Student: The target is a Mu-like prophage FluMu N-terminal domain-containing protein from Azospirillum. The site is a patch formed by two helices and a neighbouring loop, and the binder is a nanobody.

The target sequence is: MAKLRLLATVKVAKETTLRPGAVIEVKDPEDEQAASLVARGFARWVKPGDEAEGEALPLDRIIAAIGKLDPANAKHFKGGKPELKALGDVLGADITADQRDQAWAALQG

The starting nanobody is: QLQLVESGGGLVQAGGSMRLSCAASRNIRAVLVGWHRQAPGKQRELVAKIWLTGTDYADSVKGRFTISRDNTKNTVYLQMNSLKVEDTAVYYCAAFDPAEGPLYWGQGTQVTVSS

Folding the sequences together gives this model.
Amino acid sequence: MAKLRLLATVKVAKETTLRPGAVIEVKDPEDEQAASLVARGFARWVKPGDEAEGEALPLDRIIAAIGKLDPANAKHFKGGKPELKALGDVLGADITADQRDQAWAALQG
Amino acid sequence: QLQLVESGGGLVQAGGSMRLSCAASRNIRAVLVGWHRQAPGKQRELVAKIWLTGTDYADSVKGRFTISRDNTKNTVYLQMNSLKVEDTAVYYCAAFDPAEGPLYWGQGTQVTVSS
Repeated sequence: MAKLRLLATVKVAKETTLRPGAVIEVKDPEDEQAASLVARGFARWVKPGDEAEGEALPLDRIIAAIGKLDPANAKHFKGGKPELKALGDVLGADITADQRDQAWAALQG
Repeated sequence: QLQLVESGGGLVQAGGSMRLSCAASRNIRAVLVGWHRQAPGKQRELVAKIWLTGTDYADSVKGRFTISRDNTKNTVYLQMNSLKVEDTAVYYCAAFDPAEGPLYWGQGTQVTVSS
């Protein structure tokens, strides 16, 4: 299985639009649609184990997004940390656990 | 453990101003802090809250009250202007650290607005 990270907002199906930072599994690394996305600069290949390397967002944007969450809302915070889905919804882009952890640690400081 | 100590309450004439302080025993940079109040015979109500740079207010105090934080002093303030008799209550500071879980309350400070 190869993995593809989006660099832009891409409509991948009639009812499905993915945003920058989203990771898609690709069964066939020679898939024409995947190759086209990469060639157009809308995606890049990621190696297994490099999924933790996130969308290139400034840390300050992620910190500001945490400020938009409700710390008492269980959908926004679980296990004492901001939830990735909640942050992605605020940012309009998917981020990794490493990016979330860096931003959260900077706020706790 | 997080300890909260309110101060600054007292007697003030209607139309006057007063500032409440809530001193925390540790860093509250990433802690949700709110001011609540309870008048005799009424339920405790949220007045204002601050989370990072974001603030929110009860409709009854918008434009008159301002919540702020000084992270170097681990202190949250409630500036109360244009005070009305109906603002008379015990004011409580409350804090919720999402990393630690429990809600903490201060002891309360009495605010009395005379006409």

How do they meet?

Tutor: The structures and outcomes here are all computed rather than measured, so every verdict on binding is a prediction from a modelled interface. Numbering runs sequentially along each chain, not by an antibody scheme.

In the binder's CDR2, Trp51 hydrogen-bonds to the target backbone at Ile66 and Leu69 and lies against Gly67, Pro71, Phe77 and Trp104. Its neighbour Leu52 covers target Ile66, Gly67 and Leu107. In CDR1, Arg29 rests on target Leu107, Ala30 on Trp104, Leu107 and Gln108, and Leu32 on Pro71. From CDR3, Phe96 meets target Pro71 and Ala72, while Pro98 meets Pro71, Phe77 and Trp104.

Student: What does W51Y do in CDR2?

Tutor: Predicted binding is reduced. Tryptophan both hydrogen-bonds to the target backbone and packs around target Pro71 and Phe77, whereas the tyrosine variant cannot be placed reliably. Tyrosine is also aromatic and can donate a hydrogen bond, but its smaller ring and differently positioned donor probably cannot do both jobs.

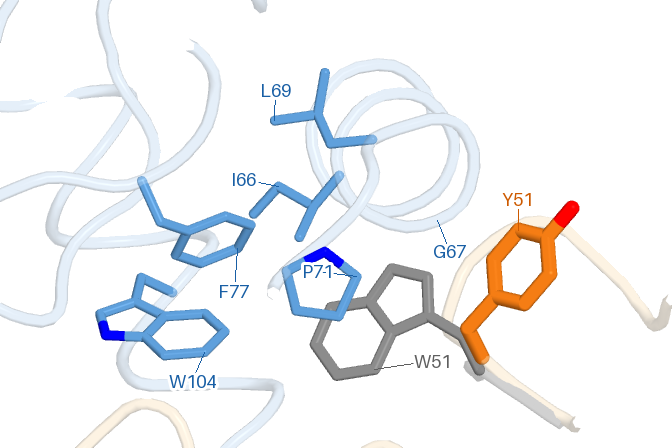
W51Y is laid onto the earlier pose, with the old side chain gray, the new one orange and target residues, including Ile66, Leu69 and Pro71, blue. Throughout, dashed lines are the polar contacts of just the one model drawn; some don't hold up in repeat predictions, and the text doesn't count them.

Student: And L52N, next door?

Tutor: The modelled interaction gets weaker than in the starting design. Leucine lies on target Ile66, Gly67 and Leu107, and with asparagine no dependable pose emerges. A polar amide is likely a poor match for that greasy surface.

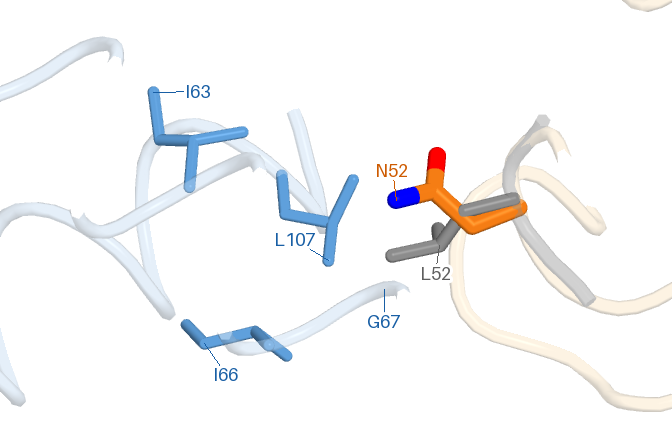
L52N is shown with target Ile63, Ile66, Gly67 and Leu107.

Student: What about L103D in CDR3?

Tutor: This variant is a better predicted binder and becomes the current lead, so Asp103 is carried forward. Neither leucine nor aspartate keeps a contact with the target, so contacts don't explain the gain. A charged side chain may simply suit this part of the loop better.

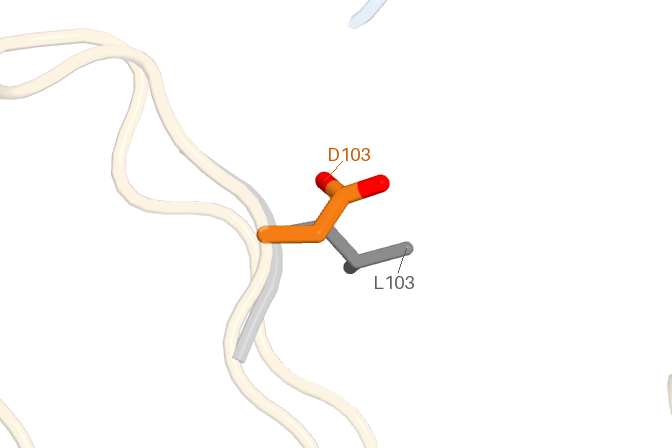
L103D is shown, with no target residue near enough to draw.

Student: How does F96Y in CDR3 fare?

Tutor: Predicted affinity is lower than the current lead's. Tyrosine touches target Pro71 and Ala72 just as phenylalanine does, so the contacts offer no clear cause. The added hydroxyl may be awkward to accommodate in this setting.

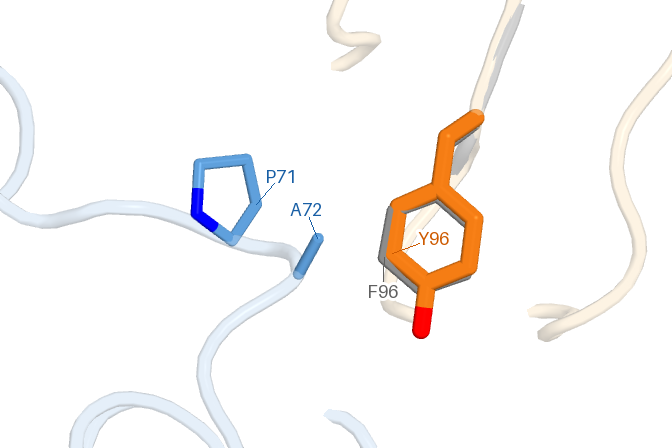
F96Y is shown beside target Pro71 and Ala72.

Student: And F96R at the same position?

Tutor: The modelled interface deteriorates. Arginine still reaches target Ala72 but loses Pro71. Aromatic rings stack well against proline, and a flexible, charged chain is probably a poor substitute.

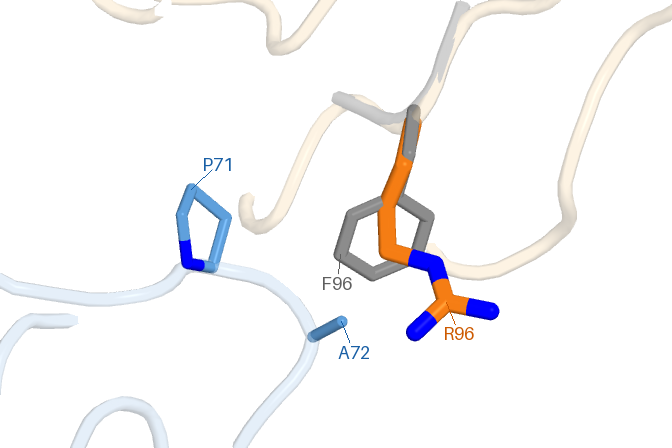
F96R is shown beside target Pro71 and Ala72.

Student: What happens with W51L, A99S and P102D together?

Tutor: Predicted binding is greatly reduced, and the variant has no trustworthy pose. In the current lead, Trp51 is central, CDR3's Ala99 only grazes target Gly80, Trp104 and Gln108, and its Pro102 makes no lasting contact. Losing the tryptophan's ring and hydrogen bonding is a plausible cause, but the three mutations cannot be separated here.

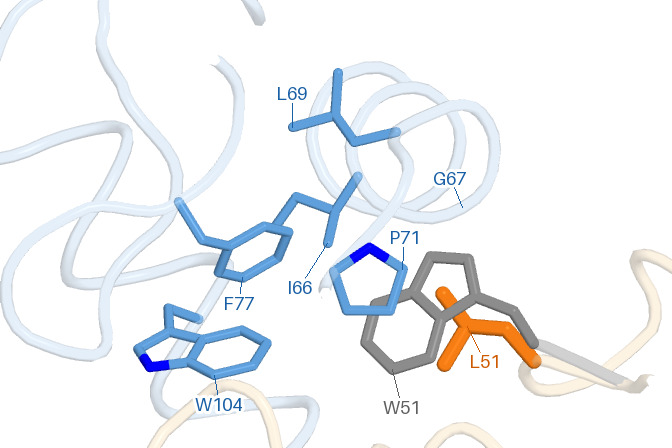
W51L is laid onto the earlier pose, near target Ile66, Leu69, Pro71 and Phe77.

Student: What does L52F do?

Tutor: It gives a much poorer predicted binder. Leucine's fit against target Ile66, Gly67 and Leu107 gives way to an uncertain placement. Phenylalanine is hydrophobic too, so its bulkier, more rigid shape may be the difficulty, at least among the current lead's other residues.

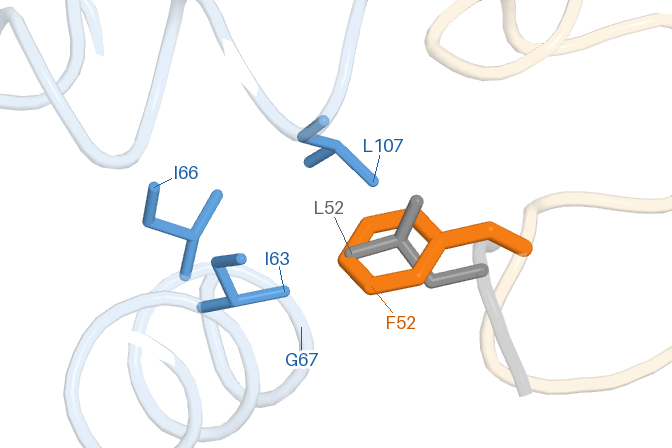
L52F is shown with target Ile63, Ile66, Gly67 and Leu107.

Student: How about W51N?

Tutor: The modelled interaction gets far weaker, with no convincing docked arrangement. Asparagine can donate a hydrogen bond, but it is probably too short to reach the target backbone as tryptophan does, and it has no broad face for target Pro71 and Phe77.

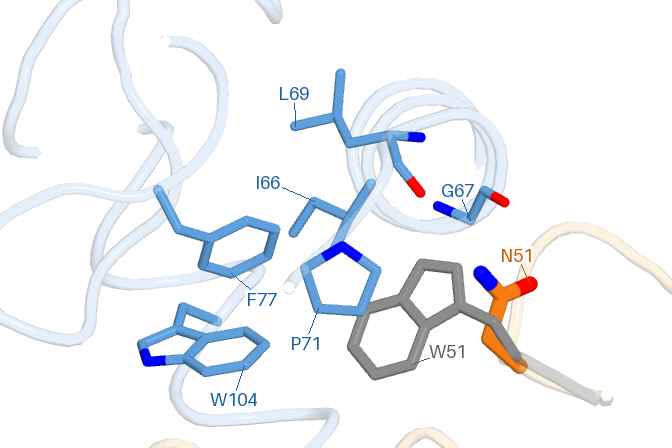
W51N is laid onto the earlier pose, near target Ile66, Leu69, Pro71 and Phe77.

Student: What comes of L32V in CDR1?

Tutor: Predicted affinity is much lower. Leucine leans on target Pro71, while the valine variant finds no reliable position. Valine is shorter and branches closer to the backbone, so it may fall short of the proline or alter the shape of CDR1.

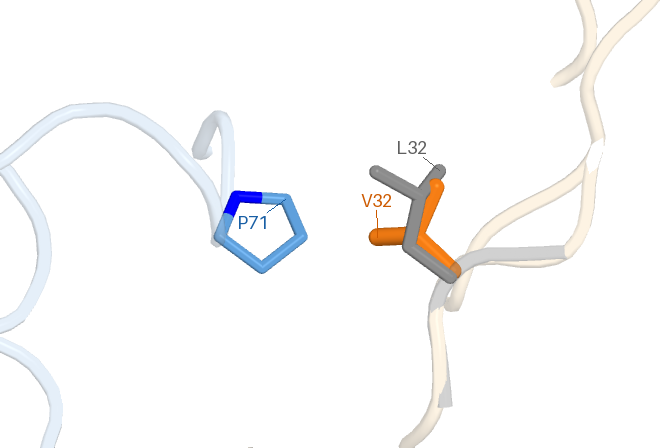
L32V is laid onto the earlier pose beside target Pro71.

Student: And L52P in CDR2?

Tutor: The modelled interface deteriorates sharply, leaving the binder's placement unresolved. Proline lacks leucine's reach toward target Ile66 and Leu107. It also restricts the backbone, which could disturb the binder's adjacent Trp51.

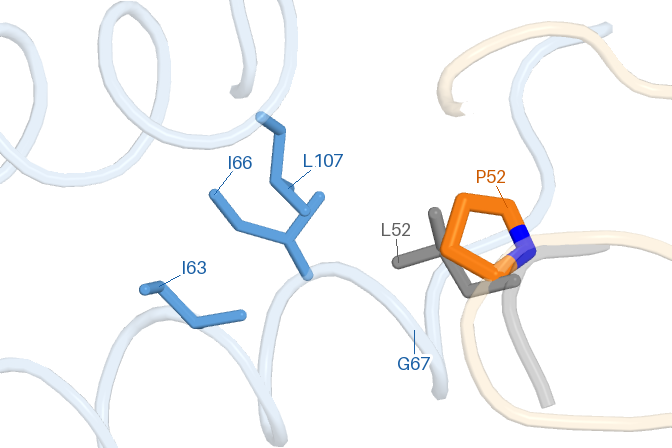
L52P is laid onto the earlier pose, near target Ile63, Ile66, Gly67 and Leu107.

Student: What about the opposite exchange in CDR3, P98L?

Tutor: Predicted binding is strongly reduced. The binder's proline nestles against target Pro71, Phe77 and Trp104, and leucine yields no credible pose. The compact ring probably suits those aromatic neighbours and may also hold CDR3 in shape.

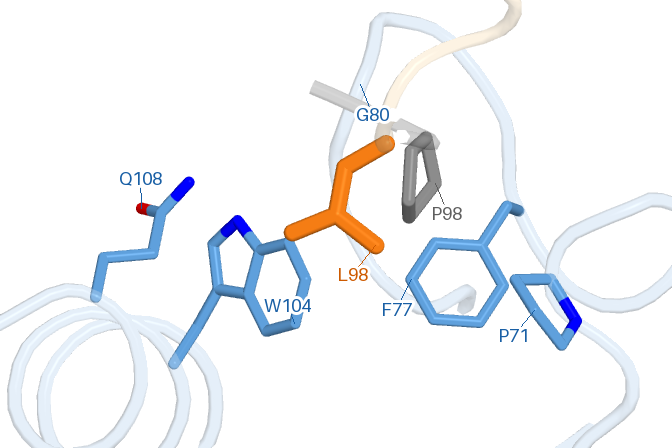
P98L is laid onto the earlier pose, near target Pro71, Phe77 and Trp104.

Student: How does F96A compare with the current lead?

Tutor: It is a far poorer predicted binder, without a well-defined pose. Alanine removes the ring that covers target Pro71 and Ala72. Together with the arginine variant, this suggests that the position needs a large, preferably aromatic surface.

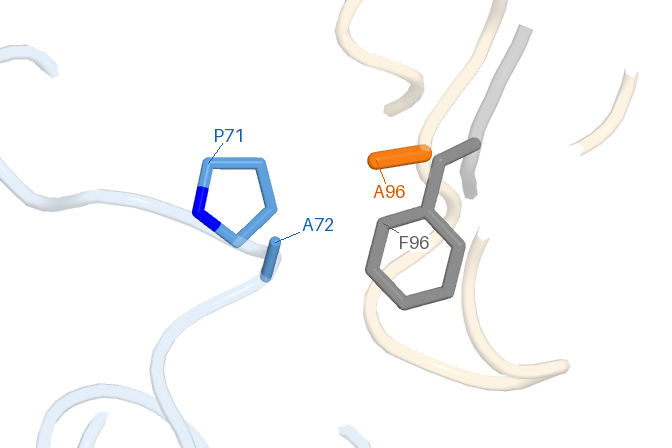
F96A is shown beside target Pro71 and Ala72.

Student: What does R29E do in CDR1?

Tutor: The modelled interaction gets much weaker. Arginine rests against target Leu107, and the glutamate variant cannot be positioned with confidence. No salt bridge is seen for the arginine, so the cause could be the loss of its long packing surface or a broader effect of reversing the charge.

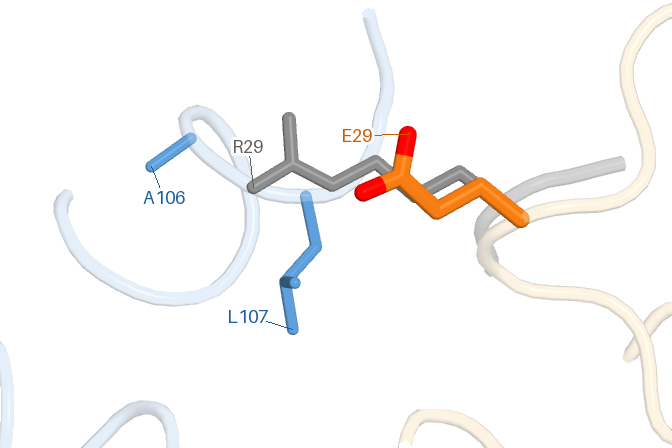
R29E is shown with target Ala106 and Leu107.

Student: And W51R?

Tutor: Predicted affinity is far lower, and no settled pose replaces the tryptophan's contacts. Arginine has length and hydrogen-bond donors, but it would bring a charge to the largely nonpolar surface around target Pro71 and Phe77, and probably cannot fill it as a rigid double ring does.

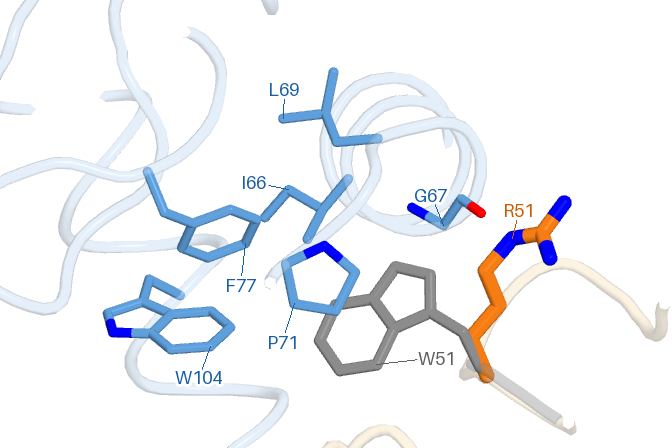
W51R is laid onto the earlier pose, near target Ile66, Leu69, Pro71 and Phe77.

Student: What happens when L52F, T53E and F96Y are combined?

Tutor: The modelled interface improves, and this variant becomes the current lead, carrying all three mutations along with Asp103. Phe52 covers target Ile66, Gly67 and Leu107, as leucine does. Tyr96 keeps target Pro71 but not Ala72. Glu53 in CDR2, like the threonine it replaces, has no persistent contact.

Elsewhere, binder Asn27 in CDR1 gains a hydrogen bond to the backbone of target Leu107, and binder Ala99 settles against target Trp104. Binder Trp51 leaves that tryptophan, and its backbone partners on the target are now Gly67 and Leu69.

L52F and F96Y each reduce predicted binding as single mutations, so their effects seem to depend on context. The combination may seat the binder a little differently, but no single mutation can take the credit.

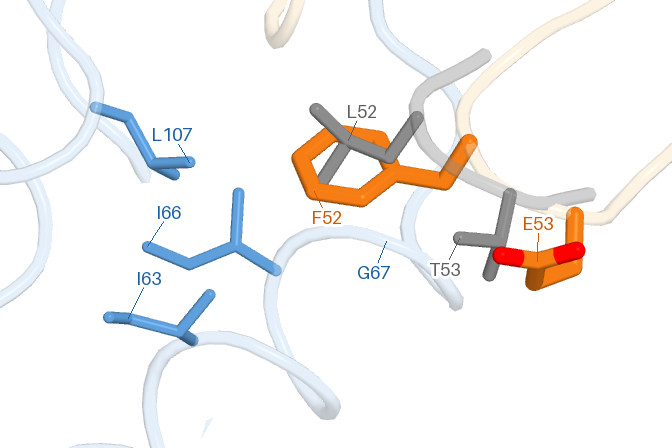
L52F and T53E are shown with target Ile63, Ile66, Gly67 and Leu107.

Student: What does W51V do in this background?

Tutor: Predicted binding is greatly reduced. Tryptophan bonds to the backbone of target Gly67 and Leu69 and lies against Pro71 and Phe77, whereas the valine variant has no dependable placement. Valine's small side chain cannot hydrogen-bond, so being hydrophobic is apparently not enough.

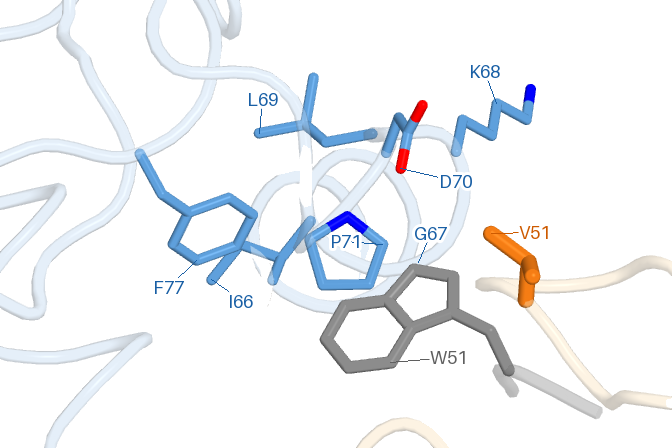
W51V is laid onto the earlier pose, near target Gly67, Leu69, Pro71 and Phe77.

Student: How about P102R in CDR3?

Tutor: The modelled interaction gets much stronger, and Arg102 joins the current lead. Neither proline nor arginine holds a contact with the target here. Elsewhere, binder Asn27 adds a hydrogen bond to the backbone of target Gln108, and binder Pro98 loses touch with target Trp104. The effect looks indirect, perhaps through the loop's freedom or charge, but the contacts don't settle why it is so large.

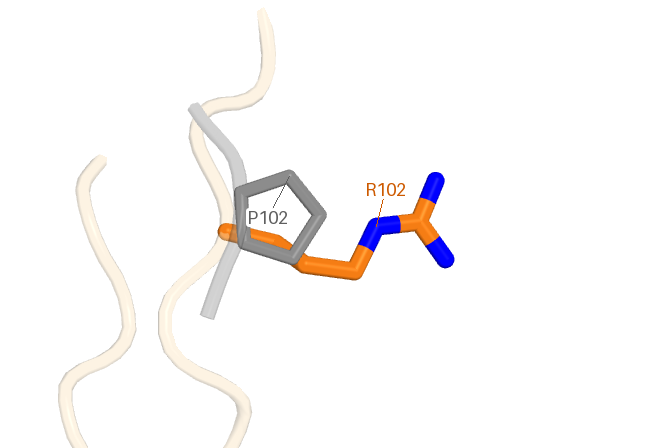
P102R is shown, with no target residue near enough to draw.

Student: And Y96W?

Tutor: Predicted binding is essentially unchanged, so the current lead keeps Tyr96. Tryptophan preserves the packing against target Pro71 and adds a hydrogen bond to that residue's backbone. A new bond need not bring a net gain, possibly because both partners give up water to form it.

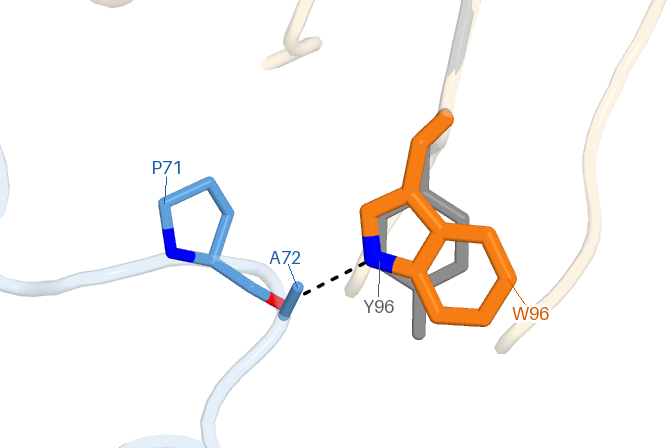
Y96W is shown beside target Pro71 and Ala72.

Student: Which design comes out best overall?

Tutor: The one carrying L52F, T53E, F96Y, P102R and L103D. It is a far better predicted binder than the starting nanobody, and its interface is modelled with confidence.

Its sequence is: QLQLVESGGGLVQAGGSMRLSCAASRNIRAVLVGWHRQAPGKQRELVAKIWFEGTDYADSVKGRFTISRDNTKNTVYLQMNSLKVEDTAVYYCAAYDPAEGRDYWGQGTQVTVSS

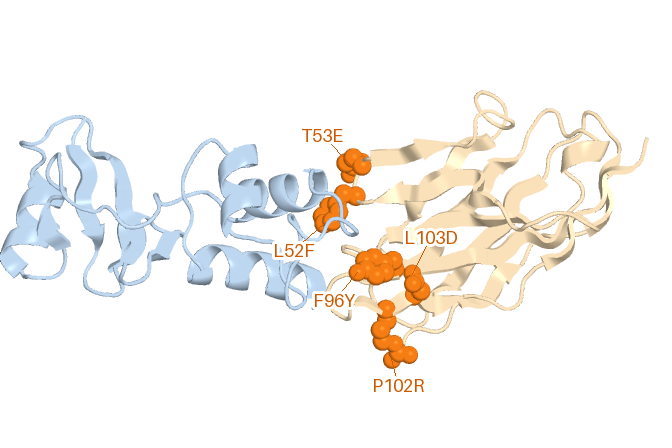
The whole final complex is shown with the target pale blue, the binder pale orange and the side chains that differ from the start as orange spheres.

Student: So what does this target want from a binder?

Tutor: The predictions favor close nonpolar packing around target Ile66, Gly67, Pro71, Phe77, Trp104 and Leu107, with hydrogen bonds directed at the target's backbone. Binder Trp51 supplies both, and every variant replacing it is a poorer predicted binder. Around target Pro71, they favor the binder's leucine at 32, proline at 98 and an aromatic ring at 96, where tyrosine and tryptophan do about equally well in the final background.

Binder position 52 suits a sizeable hydrophobic side chain: leucine, or phenylalanine when accompanied by Glu53 and Tyr96. Along the target's last helix, binder Arg29, Ala30 and Ala99 provide packing and Asn27 bonds to the backbone. Away from direct contact, the predictions favor Arg102 and Asp103 in CDR3.

They argue against asparagine or proline at 52, valine at 32, leucine at 98, glutamate at 29 and losing the ring at 96. They also caution against discarding a mutation on its solo result, since one that lowers predicted affinity alone can belong to a combination that raises it.